# Mutating a nanobody against an ArsR family regulator

The target is a bacterial ArsR family transcriptional regulator: MDNKKFEKISRALSDASRITILQEIRKKQGCLYCAEITDMLDLTQPSVSHHLKQLVDADLLIPEKEGRNIKYLLNQEVLADYIACLNFLRG

The starting nanobody, numbered sequentially, is: QVQLVESGGGSVQAGGSLRLSCVASGDTSGIISMGWFRQAPGKEREGVAALFRRLGMLYYADSVKGRFTVSLDNAKNTVYLQMNSLKPEDTALYYCAATALYRDSSGRYITEEYWGQGTQVTVSA

Modelled complex:
Amino acid sequence: MDNKKFEKISRALSDASRITILQEIRKKQGCLYCAEITDMLDLTQPSVSHHLKQLVDADLLIPEKEGRNIKYLLNQEVLADYIACLNFLRG
Amino acid sequence: QVQLVESGGGSVQAGGSLRLSCVASGDTSGIISMGWFRQAPGKEREGVAALFRRLGMLYYADSVKGRFTVSLDNAKNTVYLQMNSLKPEDTALYYCAATALYRDSSGRYITEEYWGQGTQVTVSA
């Protein structure tokens, strides 16, 4: 069995801006709005959208509509399974 | 909350095969991964093979690739380890393990690890 999803998650985690996004979502108990991300990172909106797309494509974030806004939630099940895989390697 | 029961261990000559089973019972809805570890006397416990459901991934230690196969019967909550071309170096106590993710009453995510008691595999030259 290939490791394509594991590799995709690892690649998504290899960027400082994406790590910061995940850290801020963790601080806010697993959710963050796009406007908050743009303000925090001092990046252009296209750059923030690209980072969010990479995290969503890796299944690390779940986009949810809230009225006219989109909030981003940590995918706790995927993250837990990624951690379980790392723990399995450690023994 | 989850109980793991292994079976299928035993003694076999080198080149032989064994199939281990691990049945999960109890509150199994939270299980996200299941797999097998082994520990030989005087050695560290090592991961052998595992299924990571949310990753859609199978893992094998290099020492068992091509010889061992892990599989899951979802209907029975049972993980199997088919061990072929067994070698004396495969002699160990084999443990089933599972990781589960639950939410507590406050909505917080809790990770739990469950272990079986182990089943002995002995491979003679």
């Amino acid at each position: 069995m290939d490791n394509k999803k594991f590799e995709k998650i690892s690649r998504a985690l290899s960027d400082a801006s994406r790590i910061t996004i995940l850290q801020e979502i963790r601080k806010k108990q697993g959710c963050l709005y796009c406007a908050e991300i743009t303000d925090m990172l001092d990046l252009t909106q296209p750059s923030v959208s690209h980072h969010l797309k990479q995290l969503v494509d890796a299944d690390l974030l779940i986009p949810e509509k809230e009225g006219r806004n989109i909030k981003y939630l940590l995918n706790q099940e995927v993250l837990a399974d990624y951690i379980a895989c790392l723990n399995f390697l450690r023994g | 909350q989850v109980q793991l029961v292994e079976s299928g261990g035993g003694s076999v000559q080198a080149g032989g095969s064994l199939r281990l089973s691990c049945v999960a019972s109890g509150d199994t809805s939270g299980i996200i991964s299941m797999g097998w570890f082994r520990q030989a006397p005087g050695k560290e416990r090592e991961g052998v093979a595992a299924l990571f459901r949310r990753l859609g991934m199978l893992y094998y230690a290099d020492s068992v690739k091509g010889r061992f196969t892990v599989s899951l019967d979802n209907a029975k909550n049972t993980v199997y380890l088919q061990m072929n071309s067994l070698k004396p170096e495969d002699t160990a106590l084999y443990y089933c393990a599972a990781t589960a993710l639950y939410r507590d009453s406050s909505g917080r995510y809790i990770t739990e690890e469950y272990w079986g008691q182990g089943t002995q595999v002995t491979v003679s030259a």

All structures and changes in binding described here are predicted, not measured.

## CDR2 and the helix around target Asp81

Q: Might the F52W mutant be expected to bind more poorly than the starting design?

A: Yes, far poorer binding is expected. Binder Phe52, in CDR2, rests against target Asp81, Ala84, Cys85 and Phe88. With tryptophan, no reliable complex emerges, perhaps because the larger ring cannot fit along this helix. The starting design remains the template, the best so far, on which each mutant is built.

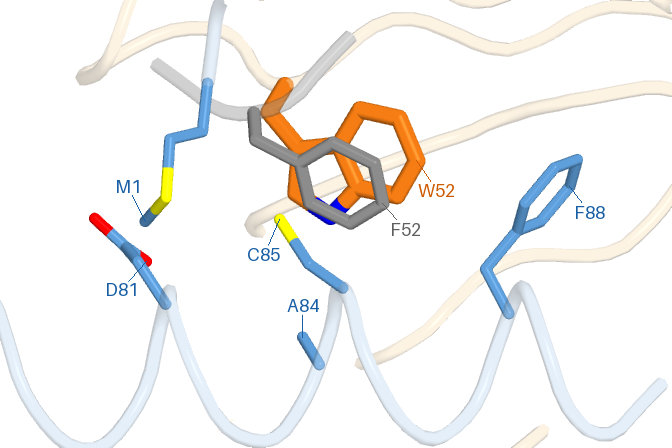
F52W near target Asp81, Ala84, Cys85 and Phe88, with the old side chain gray, the new one orange and target residues blue. Here and below, any dashes link polar atoms that lie close in one sampled model; a bond that most other predictions lack is treated as absent in the text.

Q: Does G56K+M57Y+T99R+L101H make this nanobody a weaker binder?

A: Yes, much weaker by prediction. Binder Gly56 has no lasting contact, but Met57 meets target Asn3, and CDR3's Thr99 and Leu101 cover target Gln76, Glu77, Ala80 and Ala84. The mutant cannot be placed with confidence. Added bulk and charge may be responsible, though no mutation is isolated.

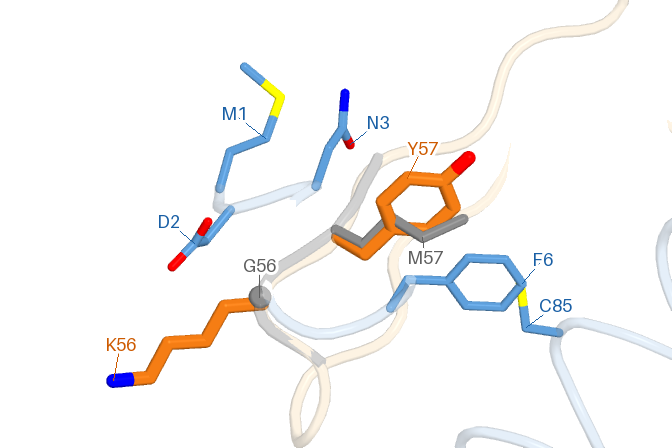
M57Y and G56K near target Asp2, Asn3 and Phe6.

Q: Suppose someone swaps in R53L+R54G+L58I+E113Q. Is that an upgrade for binding?

A: No, a predicted downgrade. Binder positions 53 and 54 keep their backbone hydrogen bonds to target Asp81. Glycine, however, gives up Arg54's salt bridge to target Glu77, its contact with Val78 and its backbone bond to Lys5. These losses are a plausible cause, although neighboring contacts also fade.

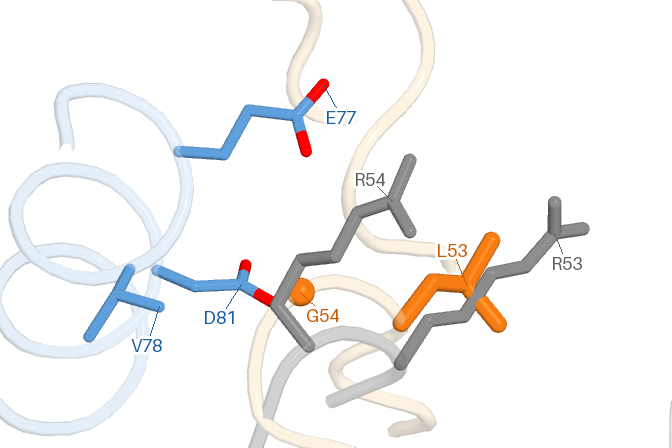
R54G and R53L near target Glu77, Val78 and Asp81.

Q: Is the M57I mutant predicted to strengthen or weaken binding?

A: It is predicted to weaken it. Binder residue 57 trades target Asn3 for Phe6, while binder Leu55 loses target Tyr82. Branched isoleucine may adapt less well than flexible methionine to the target's N-terminal region.

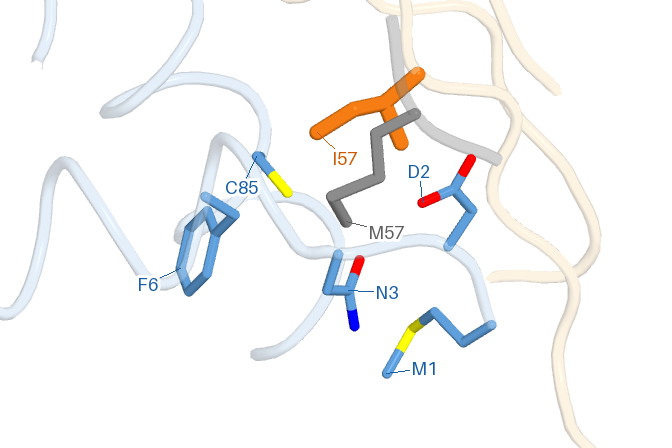
M57I near target Asn3 and Phe6.

Q: Might L55R be expected to bind the target more poorly?

A: Yes, far more poorly, with no dependable model of the complex. Binder Leu55 lies against target Asp81 and Tyr82, and its backbone bonds to Asp81. Despite that nearby acid, the site probably suits a compact hydrocarbon better than a long, charged side chain.

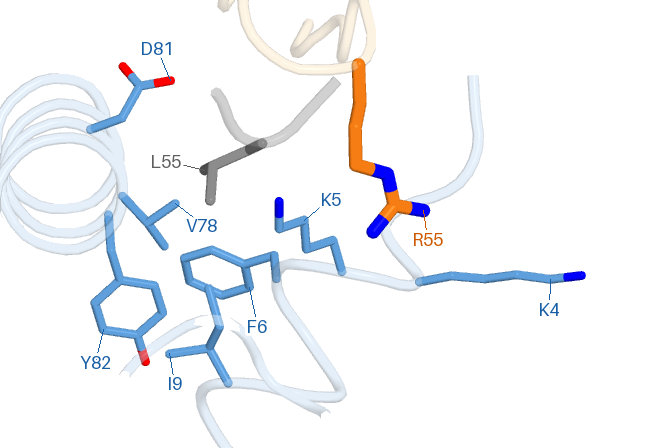
L55R laid onto the template's pose, near target Lys5, Ile9, Asp81 and Tyr82.

Q: Does R53L alone make the nanobody a weaker binder?

A: No, a stronger one is predicted, and it becomes the template. Either residue at binder position 53 bonds to target Asp81 through the backbone, so the contacts do not explain the gain. The earlier decline with R53L therefore probably came from its companion mutations.

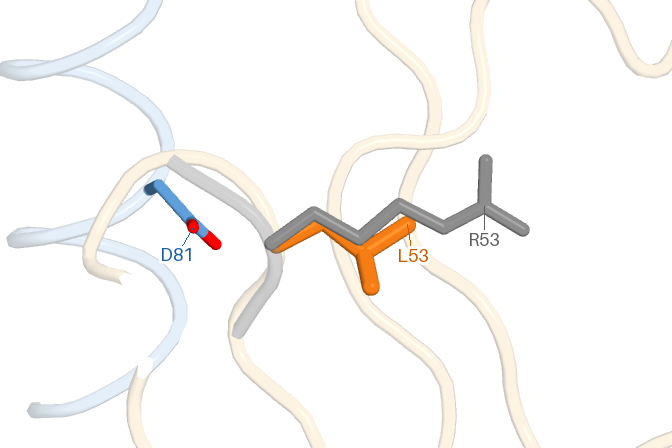
R53L beside target Asp81.

Q: Suppose F52M+L55A+M57I+Y109R goes in. Is that an upgrade?

A: No, a large predicted downgrade, without a credible bound arrangement. The binder loses the Phe52 ring, most of the Leu55 side chain and the Tyr109 ring that meets target Gln76. M57I was already unfavorable alone, but the blame cannot be apportioned.

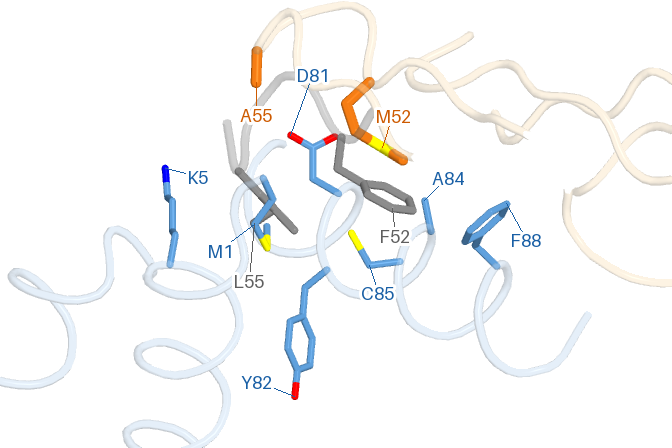
F52M and L55A near target Asp81, Tyr82, Cys85 and Phe88.

Q: Is A50T+L55F+M57T+L58I predicted to strengthen or weaken binding?

A: It is predicted to weaken it greatly, leaving the placement uncertain. Binder Ala50 touches target Phe88, Leu55 touches Asp81 and Tyr82, and Met57 and Leu58 reach the target's N-terminus. Enlarging positions 50 and 55 may crowd the helix.

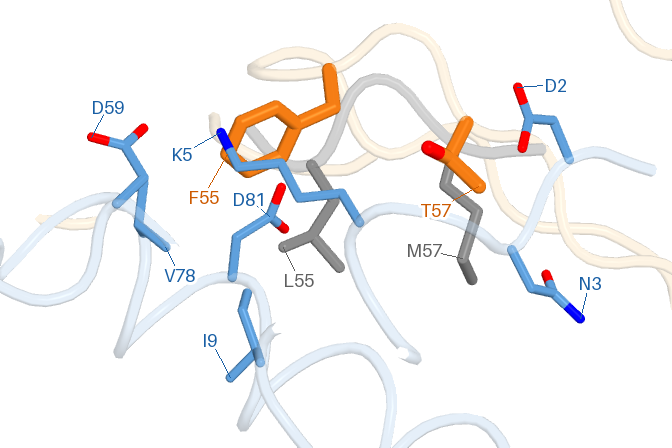
L55F and M57T laid onto the template's pose, near target Asn3, Lys5, Ile9 and Asp81.

## Around target Glu77, Ala80 and Asn87

Q: Might I32V+S33A+R54L+L58I be expected to bind more poorly?

A: Yes, poorer binding is expected. In CDR1, Val32 still covers target Ala80 and Asp81, and binder positions 33 and 58 keep their contacts. Binder Leu54 preserves arginine's packing and backbone bonds but cannot form a salt bridge with target Glu77, which suggests that the charge matters.

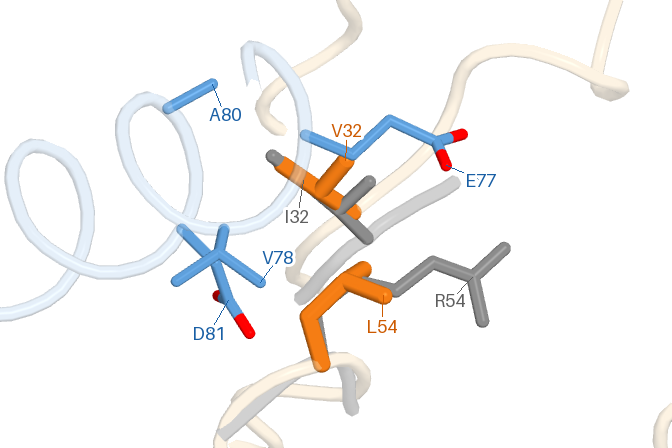
R54L and I32V near target Glu77, Val78, Ala80 and Asp81.

Q: Does E113Q make this a weaker binder?

A: No, predicted binding is about unchanged, and the template stays. Binder Glu113 only grazes target Asn87, and glutamine makes no persistent contact. Binder Leu101 picks up target Gln76 without evident benefit.

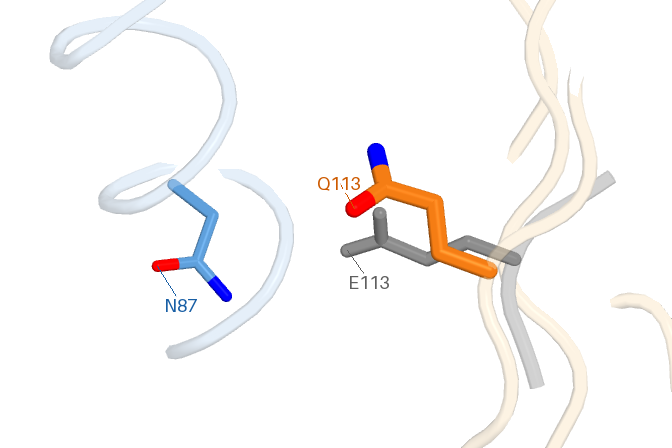
E113Q near target Asn87.

Q: Suppose someone introduces F52I+Y59F+L101F+T111N. Is that an upgrade?

A: No, a steep predicted downgrade, with no trustworthy complex. In the template, binder Tyr59 meets target Phe88 and Leu89, Leu101 meets Glu77 and Ala80, and Thr111 brushes Ala80. Losing the binder's Phe52 ring is one suspect, though these mutations are not tested separately.

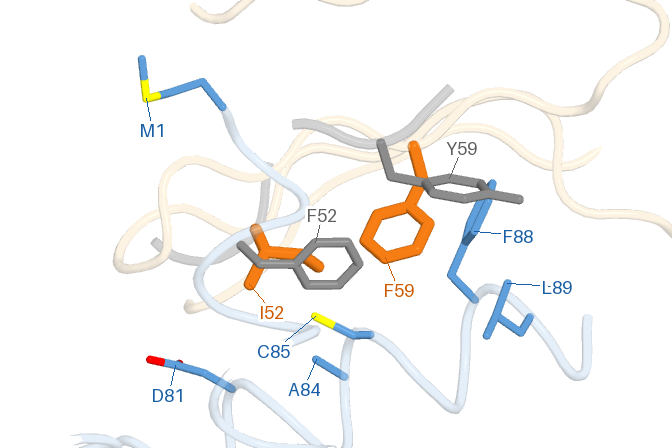
F52I and Y59F near target Ala84, Cys85, Phe88 and Leu89.

Q: Is R54K+R108N+T111V+E113Q predicted to strengthen or weaken binding?

A: It is predicted to strengthen it, and all these mutations enter the template. Binder Lys54 keeps arginine's contacts, including the salt bridge to target Glu77. Binder Val111 offers a nonpolar surface near target Ala80, though it hardly makes contact, and Asn108 and Gln113 have no stable partners. Binder Leu101 gains target Gln76, as it did with the neutral E113Q, so the source of the improvement is unclear.

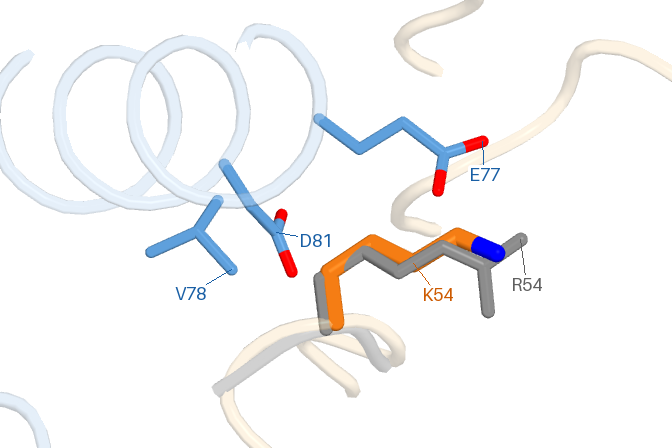
R54K near target Glu77, Val78 and Asp81.

## From the target's N-terminus to Phe88

Q: Might I32L+F52H+L55Y+Y109F be expected to bind more poorly?

A: Yes, far more poorly, and no convincing complex is found. Binder Ile32, Phe52 and Leu55 all surround target Asp81, while Tyr109 meets Gln76. Polar rings at 52 and 55 may disrupt this largely hydrophobic cluster of binder side chains.

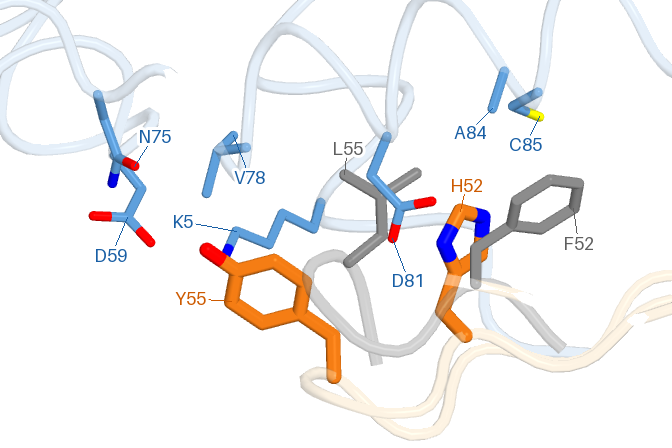
L55Y and F52H laid onto the template's pose, near target Lys5, Val78, Asp81 and Cys85.

Q: Does I32V+L58I+Y59N+Y102L make the nanobody a weaker binder?

A: No, it is predicted to be stronger and becomes the template. Binder Val32 retains target Ala80 and Asp81, Ile58 skims Asp2, and Asn59 keeps Phe88 but releases Leu89. Binder position 102 remains without a steady partner. Binder Lys54 loses its backbone bond to target Lys5, while Leu55 and Met57 gain contact with that residue and Val111 settles against target Ala80. The fit may have shifted favorably, but no single mutation earns the credit.

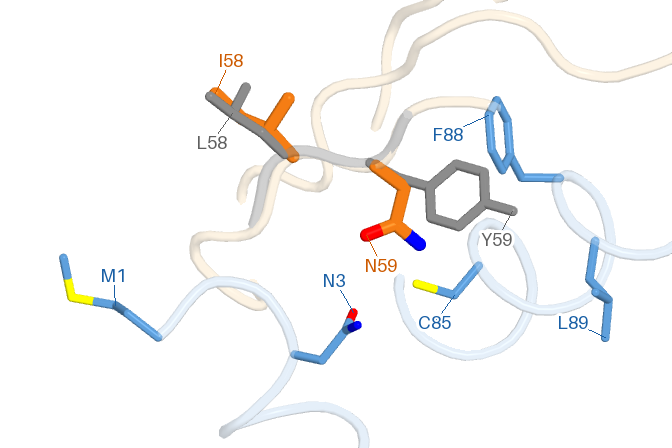
Y59N and L58I near target Met1, Phe88 and Leu89.

Q: Suppose V32H+L53Y+T99Y+V111F is swapped in. Is that an upgrade?

A: No, a large predicted downgrade, despite new contacts. Binder His32 hydrogen-bonds to target Asp81, Tyr99 reaches Asn87 and Phe111 reaches Ala84. Meanwhile binder Phe52 loses target Asp81, and Met57 loses Lys5. The added rings may push CDR2 out of its preferred position.

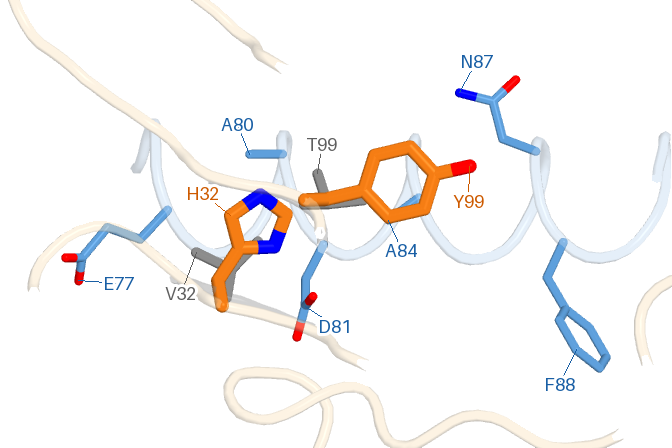
V32H and T99Y near target Ala80, Asp81, Ala84 and Asn87.

## The CDR loops along the target's last helix

Q: Is L101R+Y109F+V111G+Q113S predicted to strengthen or weaken binding?

A: It is predicted to weaken it sharply, with no well-defined bound state. Binder Leu101 covers target Gln76, Glu77 and Ala80, and Val111 covers Ala80 and Ile83. Arginine and glycine plausibly strip this CDR3 patch of its hydrophobic surface, although the other mutations may contribute.

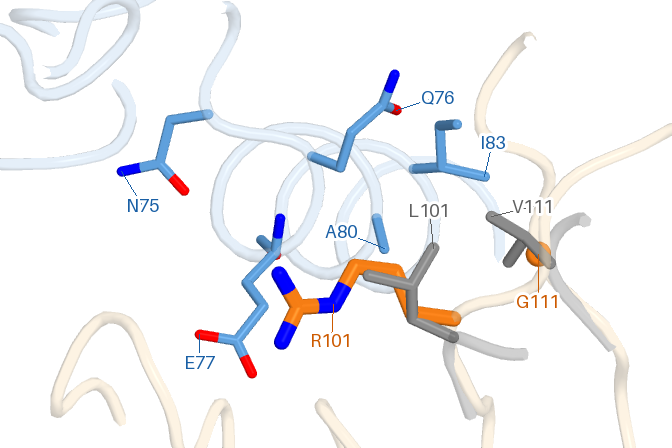
L101R and V111G laid onto the template's pose, near target Gln76, Glu77, Ala80 and Ile83.

Q: Might L53K+K54F+N59Y+N108R be expected to bind more poorly?

A: Yes, poorer binding is expected. Binder Tyr59 adds target Met1 and Leu89, and Arg108 brushes target Arg26, but binder Met57 loses target Lys5 and Phe6. Binder Lys53 and Phe54 keep their backbone bonds to target Asp81, yet the salt bridge to Glu77 disappears, as in the other declines with an uncharged residue 54.

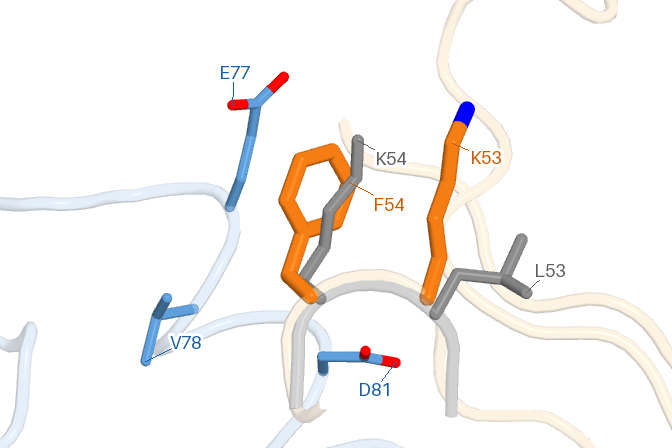
K54F and L53K near target Glu77, Val78 and Asp81.

Q: Does V32T+F52L+L53R+L55S make this a weaker binder?

A: Yes, much weaker by prediction. Binder Leu52 loses target Ala84, Cys85 and Phe88, Ser55 abandons Lys5, Ile9 and Val78, and Thr32 keeps only faint contact. The backbone bonds from binder residues 53–55 to target Asp81 all vanish, and new contacts with target Met1 and Asn87 do not compensate. The hydrophobic side chains probably hold that backbone in place.

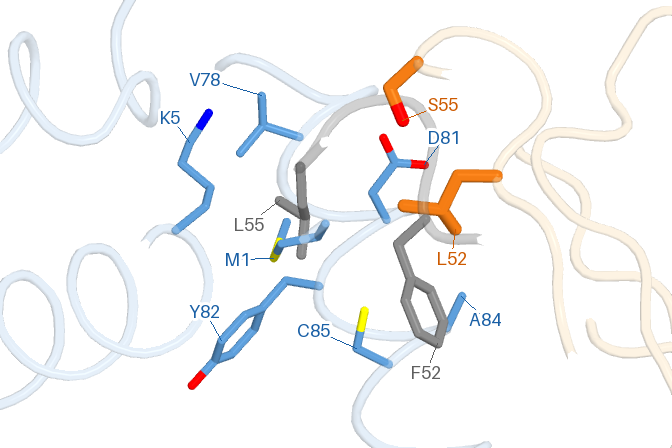
F52L and L55S near target Lys5, Val78, Asp81 and Cys85.

Q: Suppose someone tries V32Y+T99V+L101Y+Q113L. Is that an upgrade?

A: No, a large predicted downgrade, and the binder cannot be reliably positioned. Binder Val32 and Leu101 both face target Ala80, where tyrosines may be too bulky. The changes at binder Thr99, against target Ala84, and Gln113, near Asn87, cannot be judged separately.

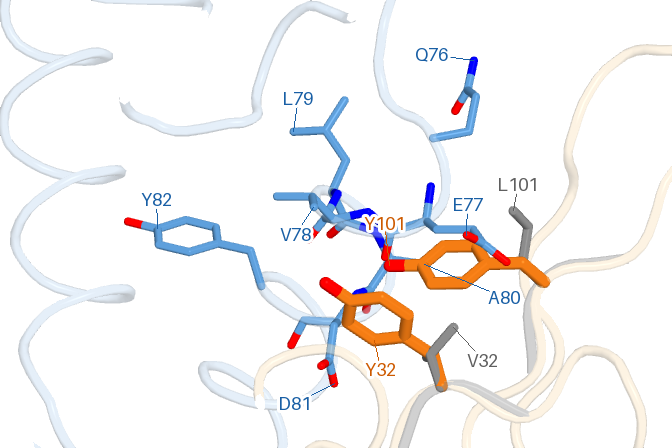
L101Y and V32Y laid onto the template's pose, near target Gln76, Glu77, Ala80 and Asp81.

## What the target wants at its interface

The best design carries I32V+R53L+R54K+L58I+Y59N+Y102L+R108N+T111V+E113Q. It is predicted to bind far better than the starting nanobody, with a confidently modelled interface.

Its sequence is: QVQLVESGGGSVQAGGSLRLSCVASGDTSGIVSMGWFRQAPGKEREGVAALFLKLGMINYADSVKGRFTVSLDNAKNTVYLQMNSLKPEDTALYYCAATALLRDSSGNYIVEQYWGQGTQVTVSA

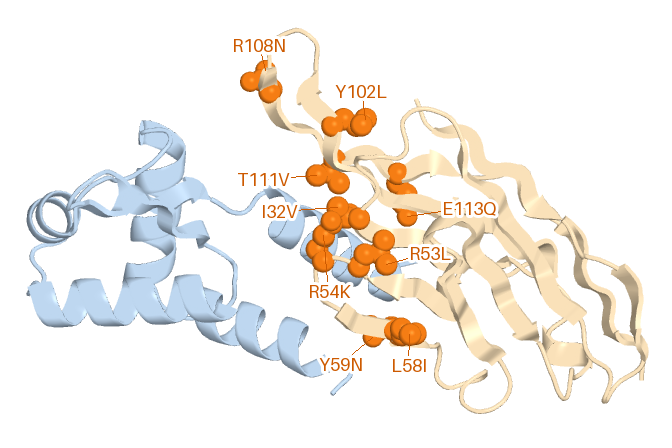
The final complex, with the target pale blue, the binder pale orange and side chains that differ from the start as orange spheres.

The predictions favor a CDR2 whose backbone at 53–55 bonds to target Asp81, held between Phe52 and Leu55. Binder Phe52 covers target Ala84, Cys85 and Phe88, while Leu55 reaches Lys5, Ile9 and Val78. They also favor leucine over arginine at binder position 53, a positive side chain at 54 for target Glu77, and flexible Met57 against the target's N-terminal residues.

Around this core, modest side chains fare best: binder Val32, Leu101 and Val111 around target Ala80, and Thr99 against Ala84. Binder Phe37, Ala50 and Asn59 surround target Phe88, and Tyr109 meets Gln76. Much of this evidence comes from combined mutations and is less certain.

The predictions argue against replacing binder Phe52 or Leu55, removing the charge at 54, branching at 57, and crowding the helix with rings at 32, 99, 101 or 111. Extra contacts are no guarantee of better predicted binding, especially when CDR2 loses its own.